# Nanobody substitutions against a Ciona death domain-containing protein

This site posed a mixed chemical problem: its helices and loops placed hydrophobic side chains among acidic and basic ones. A binder had to cover the greasy surface while finding partners for the charges beside it. The target was a death domain-containing protein from Ciona, possibly just one domain of it, and the binder was a nanobody. Every structure and outcome here was computed, and none was measured.

Target sequence: MQEYVLIKMLRYAATKCPEDDFERICQKFKINGDDVTTIMSQEGKSFRDRLFKLFTIWRERQPVAPDVVQQKFIHAIDLVDLPRLVSQLRAITTYTKATRL

Starting nanobody: QVQLAESGGGLVQAGGSLRLSCAASGRIFRNLLMGWFRQAPGKERDFVAGIFWSSGTTYYADSVKGRFTITRDNYKNTLYLQMDSLKPEDTAVYYCKGLQFDSLSGEVYDVWGQGTLVTVSS

A model of the two together, with the target as the first chain:
Amino acid sequence: MQEYVLIKMLRYAATKCPEDDFERICQKFKINGDDVTTIMSQEGKSFRDRLFKLFTIWRERQPVAPDVVQQKFIHAIDLVDLPRLVSQLRAITTYTKATRL
Amino acid sequence: QVQLAESGGGLVQAGGSLRLSCAASGRIFRNLLMGWFRQAPGKERDFVAGIFWSSGTTYYADSVKGRFTITRDNYKNTLYLQMDSLKPEDTAVYYCKGLQFDSLSGEVYDVWGQGTLVTVSS
């Protein structure tokens, strides 16, 4: 299922994104004030859980098919300048297409 | 090891102004995002304003836009909230909050101040 693959991509990225890049991630994902509220209200949650929530909120704003969202997500990560993560995310999409049947 | 201390609260007439300060002391990790929250009697704690420490990018709740201004001073490790055109509904305990990154552990920590009371009378 394309949505399942997308959720796995978001969770994987949340696990791998460096904390030092947090502000730049927020900038490239164009977070707003409600997003800041959400991030700051996740008391006691790990950085990884907060980042996954942010990516999930971003996903909900994409009114397009899941495979298009996958490519938009990879593009946003590329703008953060995380080339190793970009390669890993592309590998996830490639493997999923090959095993679709 | 880090402590946040708010000051500047008090009683003010509607239409008046106050400036809140939040000073960080103790062992300070890297500030990522700091902000102000408020809690009126019998209500949940609500977001007021936030600032990314490095860039200075700011965010405001709709209820305070145009009236409140969040700023920070990197040298003093101090967060400010300038509150203008105060209304009785702004009455609350105001809390400073920091989201700090510890590069050694790789974790993010929430730090709260003790709160400062702001009362706006009509």

Numbering runs sequentially along each chain, without an antibody scheme.

In the starting model, the binder's CDR2 met the target helix carrying F22, E23 and C26. Binder L33, F37 and F47 covered a second helix around target V36, T37 and M40. In CDR3, K97 and D110 formed salt bridges with target E43 and R50, respectively, while R30 in CDR1 paired with target D20. Each step changed the nanobody, starting from the best design so far, and was compared with that design.

## Step 1: G35Q and T57K

With G35Q in CDR1 and T57K in CDR2, predicted affinity fell sharply, and no reliable complex emerged. Binder G35 had only grazed target M40, as had T57 with target E23. Glutamine may have needed room that glycine left free, but its effect could not be separated from the lysine's.

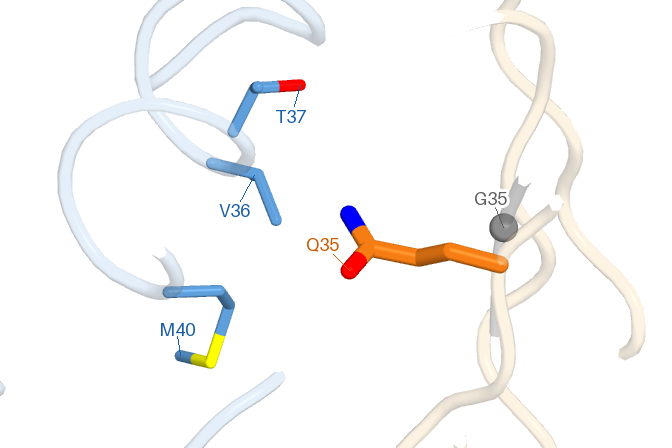
G35Q near target V36, T37 and M40, with the old side chain gray, the new one orange and target residues blue. The close-ups each come from a single predicted structure, whose polar contacts are dashed; the description keeps to bonds found in a majority of the models.

## Step 2: F52L, Y59T and V108T

F52L and Y59T in CDR2, with V108T in CDR3, were predicted to weaken binding. Leucine at 52 kept target E23 and C26 but lost F22 and I31, and threonine at 59 no longer reached target V36. T108 added a hydrogen bond to the target's K45 backbone, which apparently did not make up for the surface that the two rings had covered.

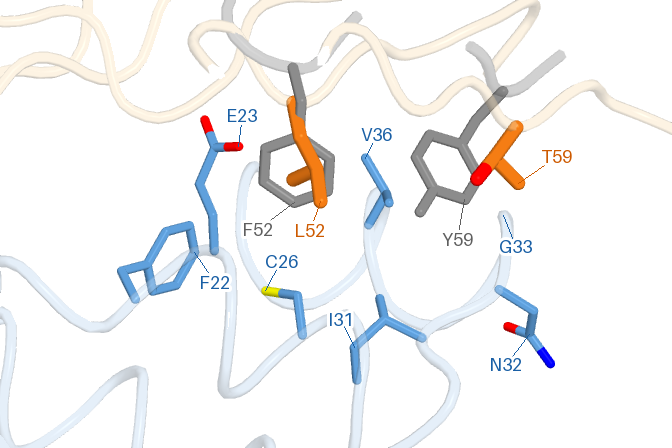
Y59T and F52L beside target F22, E23, C26, I31 and V36.

## Step 3: Y59D, K97E and V108E

Y59D, K97E and V108E brought a large predicted loss and left the binder's placement uncertain. K97E reversed the charge facing target E43, while the other two put carboxylates where side chains had rested against target V36 and F47. Both charge repulsion and the cost of burying acids were plausible causes.

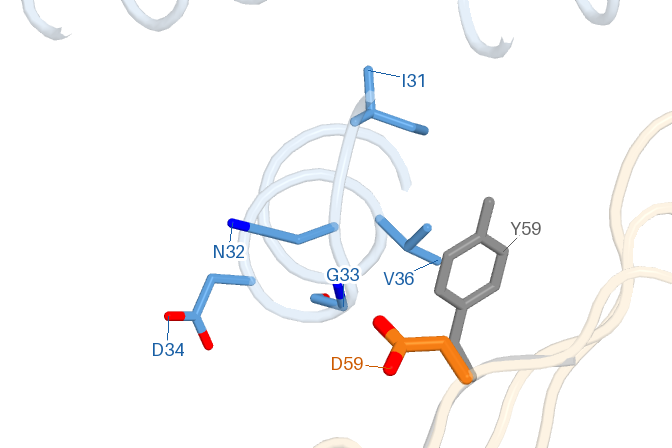
Y59D, overlaid on the earlier design's pose, near target I31, N32, G33, D34 and V36.

## Step 4: G35A, F52I and K97T

The variant with G35A, F52I and K97T ranked far worse, without a dependable pose. Threonine was uncharged and probably too short to replace lysine's bonds to target E43 and the M40 backbone. Isoleucine lacked the flat ring that had lain against target F22, and alanine added bulk near target M40.

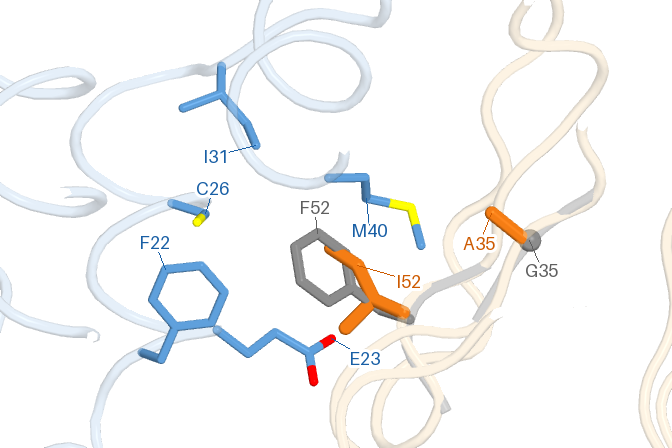
F52I and G35A, overlaid on the earlier design's pose, with target F22, E23, C26, I31 and M40.

## Step 5: S55L and L104R

S55L in CDR2 and L104R in CDR3 raised predicted affinity, and both were carried forward. Serine had hydrogen-bonded to target E23. Leucine instead lay against that glutamate and bonded to it through the backbone, and binder G56 and T57 gained hydrogen bonds to it too. The loop seemed to cradle the carboxylate, a favorable arrangement because backbone NH groups are good donors to acids. Position 104 had no lasting contact before or after, although a contribution from it could not be excluded.

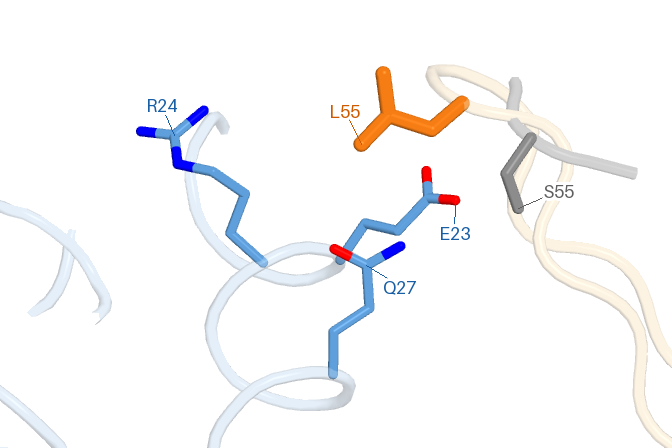
S55L beside target E23, R24 and Q27.

## Step 6: F52V and D110E

After F52V and D110E, predicted affinity was much lower, and the complex could not be modelled with confidence. Valine offered little of the surface that F52 had presented to target F22 and C26. Binder D110 had engaged target R50 and the G44 backbone while sitting close to acidic E43, so even one extra methylene might have misplaced its charge.

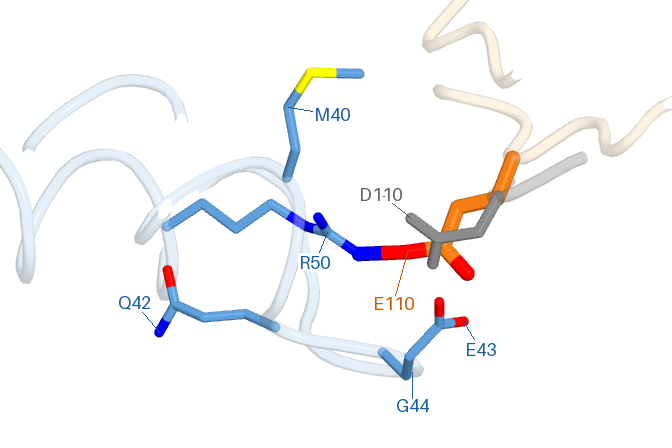
D110E among target M40, Q42, E43, G44 and R50.

## Step 7: L55K and D110Y

L55K with D110Y was predicted to weaken binding greatly, and no trustworthy pose resulted. Lysine might have complemented target E23, but it replaced the leucine that had lain against that residue. Tyrosine removed the charge paired with target R50 and brought a bulky ring to the target's G44 loop.

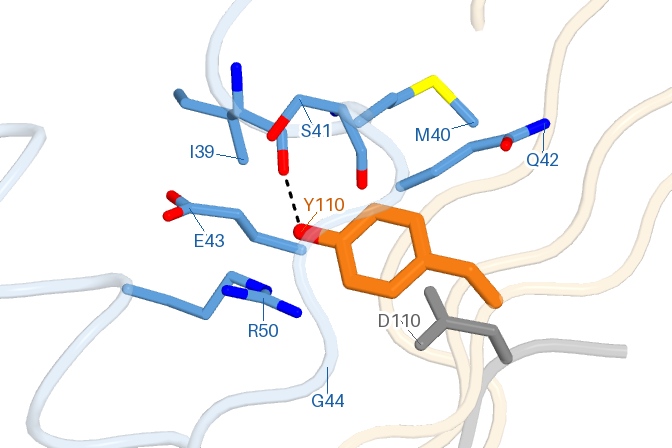
D110Y near target M40, E43, G44 and R50.

## Step 8: F52L, L55Y and K97L

F52L, L55Y and K97L together ranked worse. Y55 spread across target E23, R24 and Q27, but binder G56 and T57 lost their hydrogen bonds to E23. L52 again fell short of target F22. L97 kept the nonpolar contact with target M40 while giving up the backbone hydrogen bond and the E43 salt bridge. Broader coverage at 55 appeared insufficient to offset these losses.

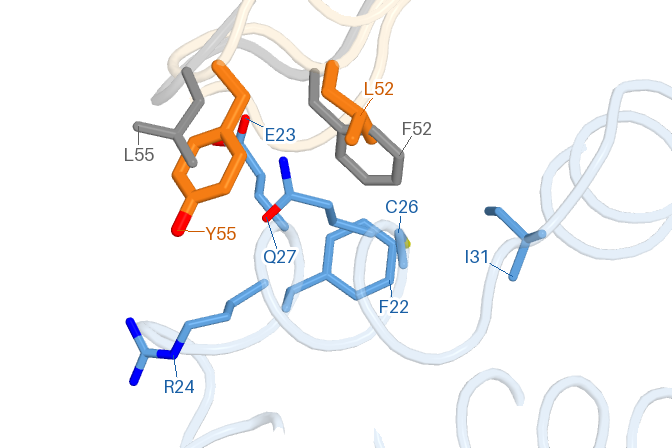
L55Y and F52L beside target F22, E23, R24, C26 and Q27.

## Step 9: T57I, Y59M and L99Y

T57I, Y59M and L99Y lowered predicted affinity steeply and gave no credible placement. Binder T57 had been hydrogen-bonding to target E23 and Q27, which isoleucine's side chain could not do. Methionine replaced the ring covering target I31 through V36, and tyrosine may have crowded the space near target I39 and R50.

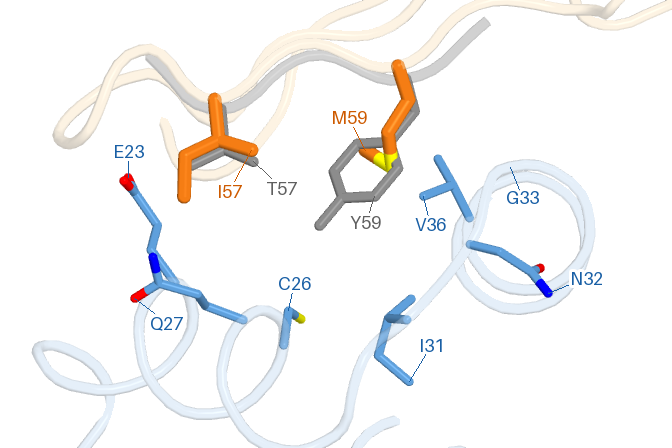
Y59M and T57I near target E23, Q27, I31, N32 and V36.

## Step 10: L55S and L99V

For L55S and L99V, the result was a predicted loss. The restored serine hydrogen-bonded to target E23, but leucine's packing disappeared, along with backbone bonds from binder S54 and G56. V99 gained contact with target M40. The result fitted the idea that leucine helped organize CDR2, though L99V prevented a clean test.

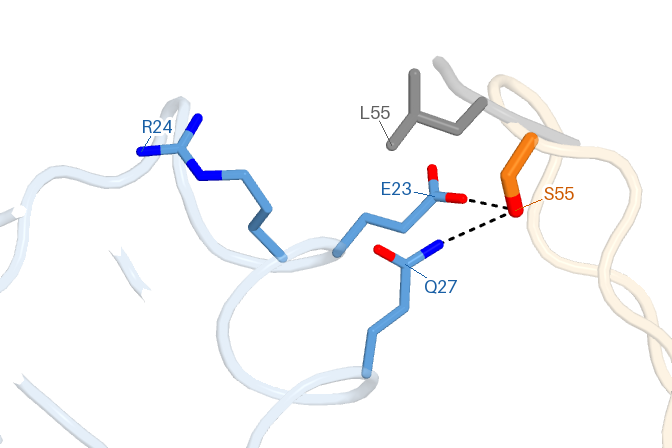
L55S beside target E23, R24 and Q27.

## Step 11: R30K, K97R and L99V

R30K, K97R and L99V left predicted affinity about the same, and they were not kept. K30 still touched target D20 but formed no salt bridge. R97 preserved the packing and backbone bond at target M40 while losing the E43 salt bridge. Meanwhile, V99 met target M40 and binder F101 gained target F22, F47 and R50, so added packing may have balanced the lost charge pairs.

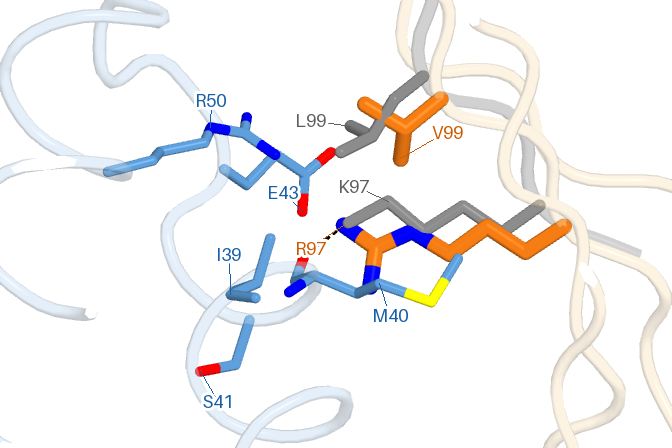
K97R and L99V near target I39, M40, S41, E43 and R50.

## Step 12: R30S, L32V and K97L

With R30S, L32V and K97L, the design ranked much worse and had no reliable pose. Serine removed the charge paired with target D20, and valine shortened a residue that had only brushed target F47. Unlike arginine, leucine at 97 could not donate a side-chain hydrogen bond to the target's M40 backbone. Step 8 had retained a pose with K97L, so the CDR1 changes may have mattered too.

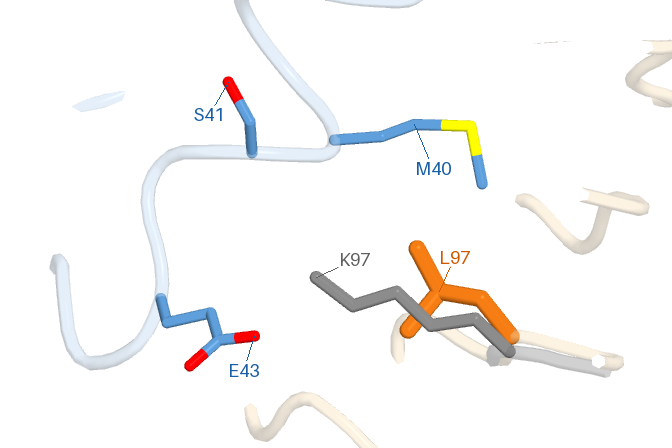
K97L near target M40, S41 and E43.

## Step 13: L33A, M34F and Y59F

L33A, M34F and Y59F produced a large drop in predicted affinity. Alanine at 33 lost target V36 and hardly reached M40, probably leaving a gap over this hydrophobic patch. Position 34 remained marginal to the interface. F59 kept most of tyrosine's contacts but lost target I31, and binder G56 lost its bond to target E23.

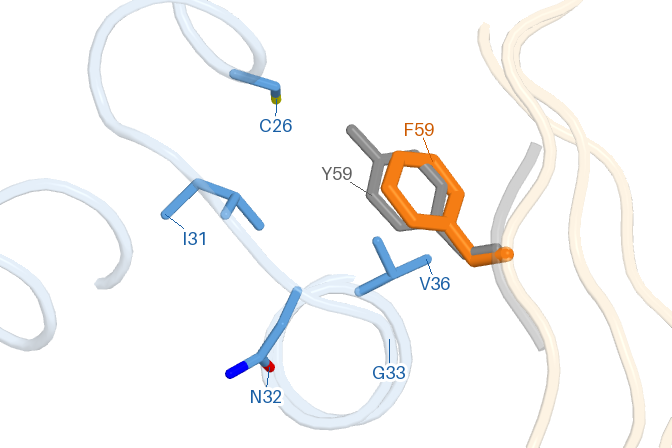
Y59F beside target C26, I31, N32, G33 and V36.

## Step 14: F29S and D102A

F29S in CDR1 and D102A in CDR3 were predicted to strengthen binding, and both joined the best design so far. Neither original residue had a persistent target contact, and A102 only skimmed target E19, so direct contacts did not explain the gain. Removing an acid near E19 may have eased repulsion. Elsewhere, binder F101 gained target F22 and F47, and binder L99 gained target R50, while the salt bridge from binder R30 to target D20 was lost.

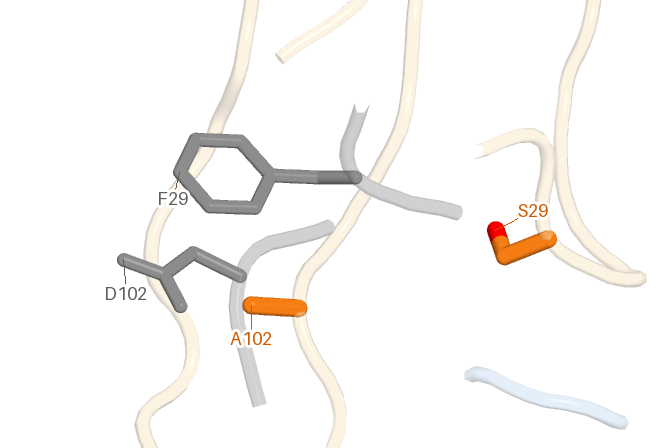
D102A and F29S, with no target residue close enough to be drawn.

## Step 15: M34V, L99I and Y109D

With M34V, L99I and Y109D, predicted affinity rose, and all three were retained. Binder L99 had touched target M40 and R50, whereas I99 spanned F22 and M40, a more hydrophobic pairing that plausibly suited it. Binder L33 also reached target F22, and T57 and K97 added packing against target Q27 and E43, respectively. V34 remained peripheral and D109 made no stable contact, but no single substitution could be credited.

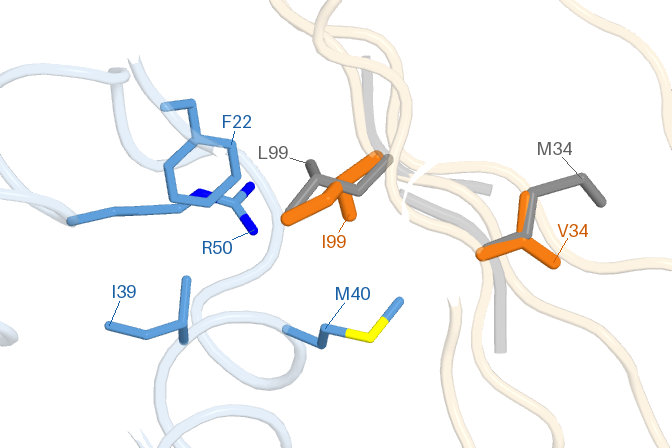
L99I and M34V near target F22, I39, M40 and R50.

## Step 16: Y59L, S103D and D110Y

Y59L, S103D and D110Y ranked far worse, and the binder shifted on the target. Y110 held none of aspartate's contacts with target E43, G44 and R50. L59 lost target I31 and N32, while D103 brought a negative charge to the fringe of target E19. Binder K97 also lost its bond to the target's M40 backbone, suggesting that this end of the interface had loosened.

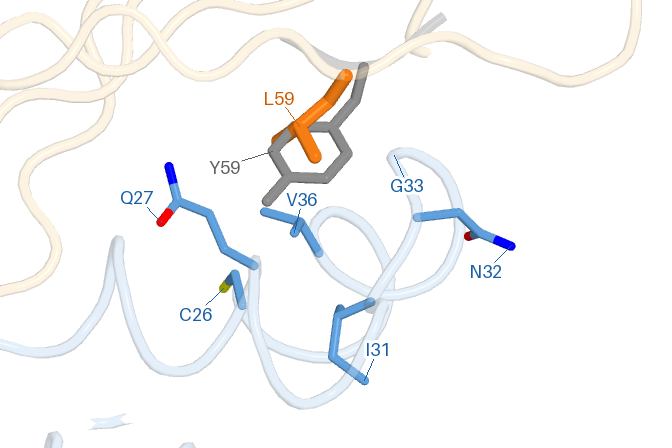
Y59L near target I31, N32, G33 and V36.

## Step 17: L33F and S54Y

L33F and S54Y led to much lower predicted affinity and a displaced pose. Leucine had fitted against target F22 and M40, but phenylalanine met V36 and T37 instead, and binder F37 lost target M40. Y54, like serine, made only slight contact with target E23. The ring at 33 may have been too large for its slot.

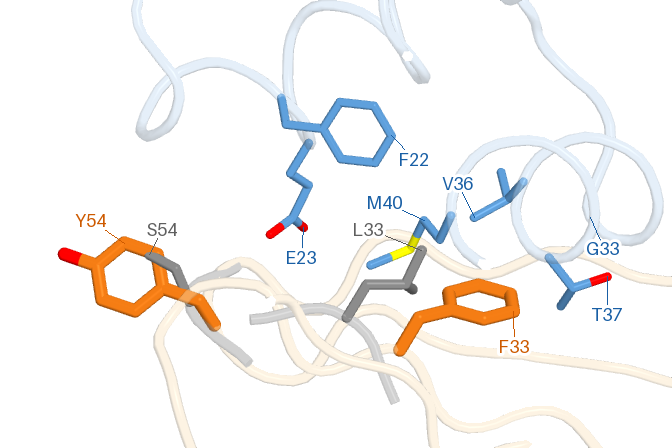
L33F and S54Y with target F22, E23, V36, T37 and M40.

## Step 18: F52L and T57K

F52L combined with T57K gave a large predicted loss. L52 kept only target E23, losing F22 and C26. K57 surrendered all of threonine's contacts with target E23 and Q27, and binder G56 lost its bond to E23. Despite the opposite charges, no salt bridge formed, which suggested that a short, well-placed hydroxyl suited this spot better.

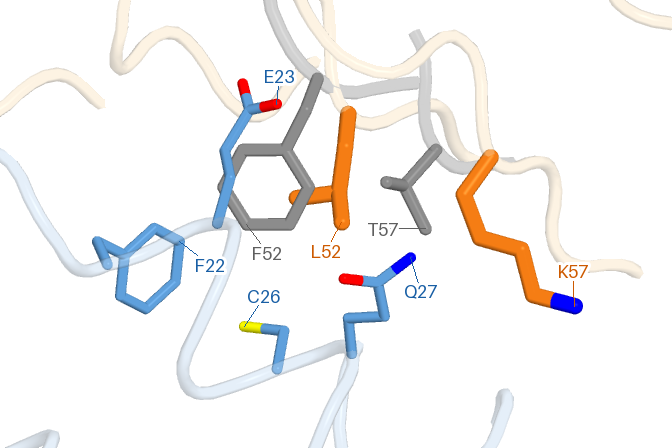
F52L and T57K beside target F22, E23, C26 and Q27.

## The resulting design

The best design overall came from step 15 and carried F29S, M34V, S55L, L99I, D102A, L104R and Y109D. It ranked far better than the start, and its interface was predicted with confidence.

Final nanobody: QVQLAESGGGLVQAGGSLRLSCAASGRISRNLLVGWFRQAPGKERDFVAGIFWSLGTTYYADSVKGRFTITRDNYKNTLYLQMDSLKPEDTAVYYCKGIQFASRSGEVDDVWGQGTLVTVSS

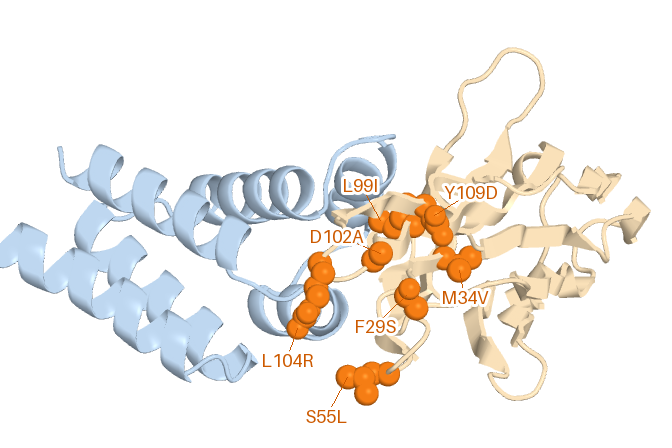
The final complex, with the target pale blue, the binder pale orange and side chains that differ from the start as orange spheres.

## What the target wants from a binder

Substitutions were always made in groups, so preferences at individual positions remained inferences.

The predictions favored close-fitting hydrophobic cover over target F22, C26, V36 and M40. On the binder, that meant aromatic rings at F52, Y59 and F101, medium aliphatic side chains at L33 and I99, and framework F37 and F47 against the target's second helix. Every variant that replaced F52 or Y59 ranked worse, as did those that shrank or enlarged L33 or added a side chain at G35.

Around target E23, they favored backbone hydrogen bonds from binder positions 55 to 57, with leucine at 55 and a threonine at 57 that also reached target Q27. Variants offering lysine at either position fared poorly.

At the other end, they favored a long, basic hydrogen-bond donor at binder 97 for the target's M40 backbone, with lysine also pairing with E43. Binder D110 suited target G44 and R50, and W112 supplied a hydrogen bond to target E43. At the rim, binder N31 met target E19 and D20, and the original R30 salt bridge appeared dispensable. The predictions argued against neutral or acidic residues at 97, longer or bulkier ones at 110, and trading a fitted contact for a charge that merely looked complementary.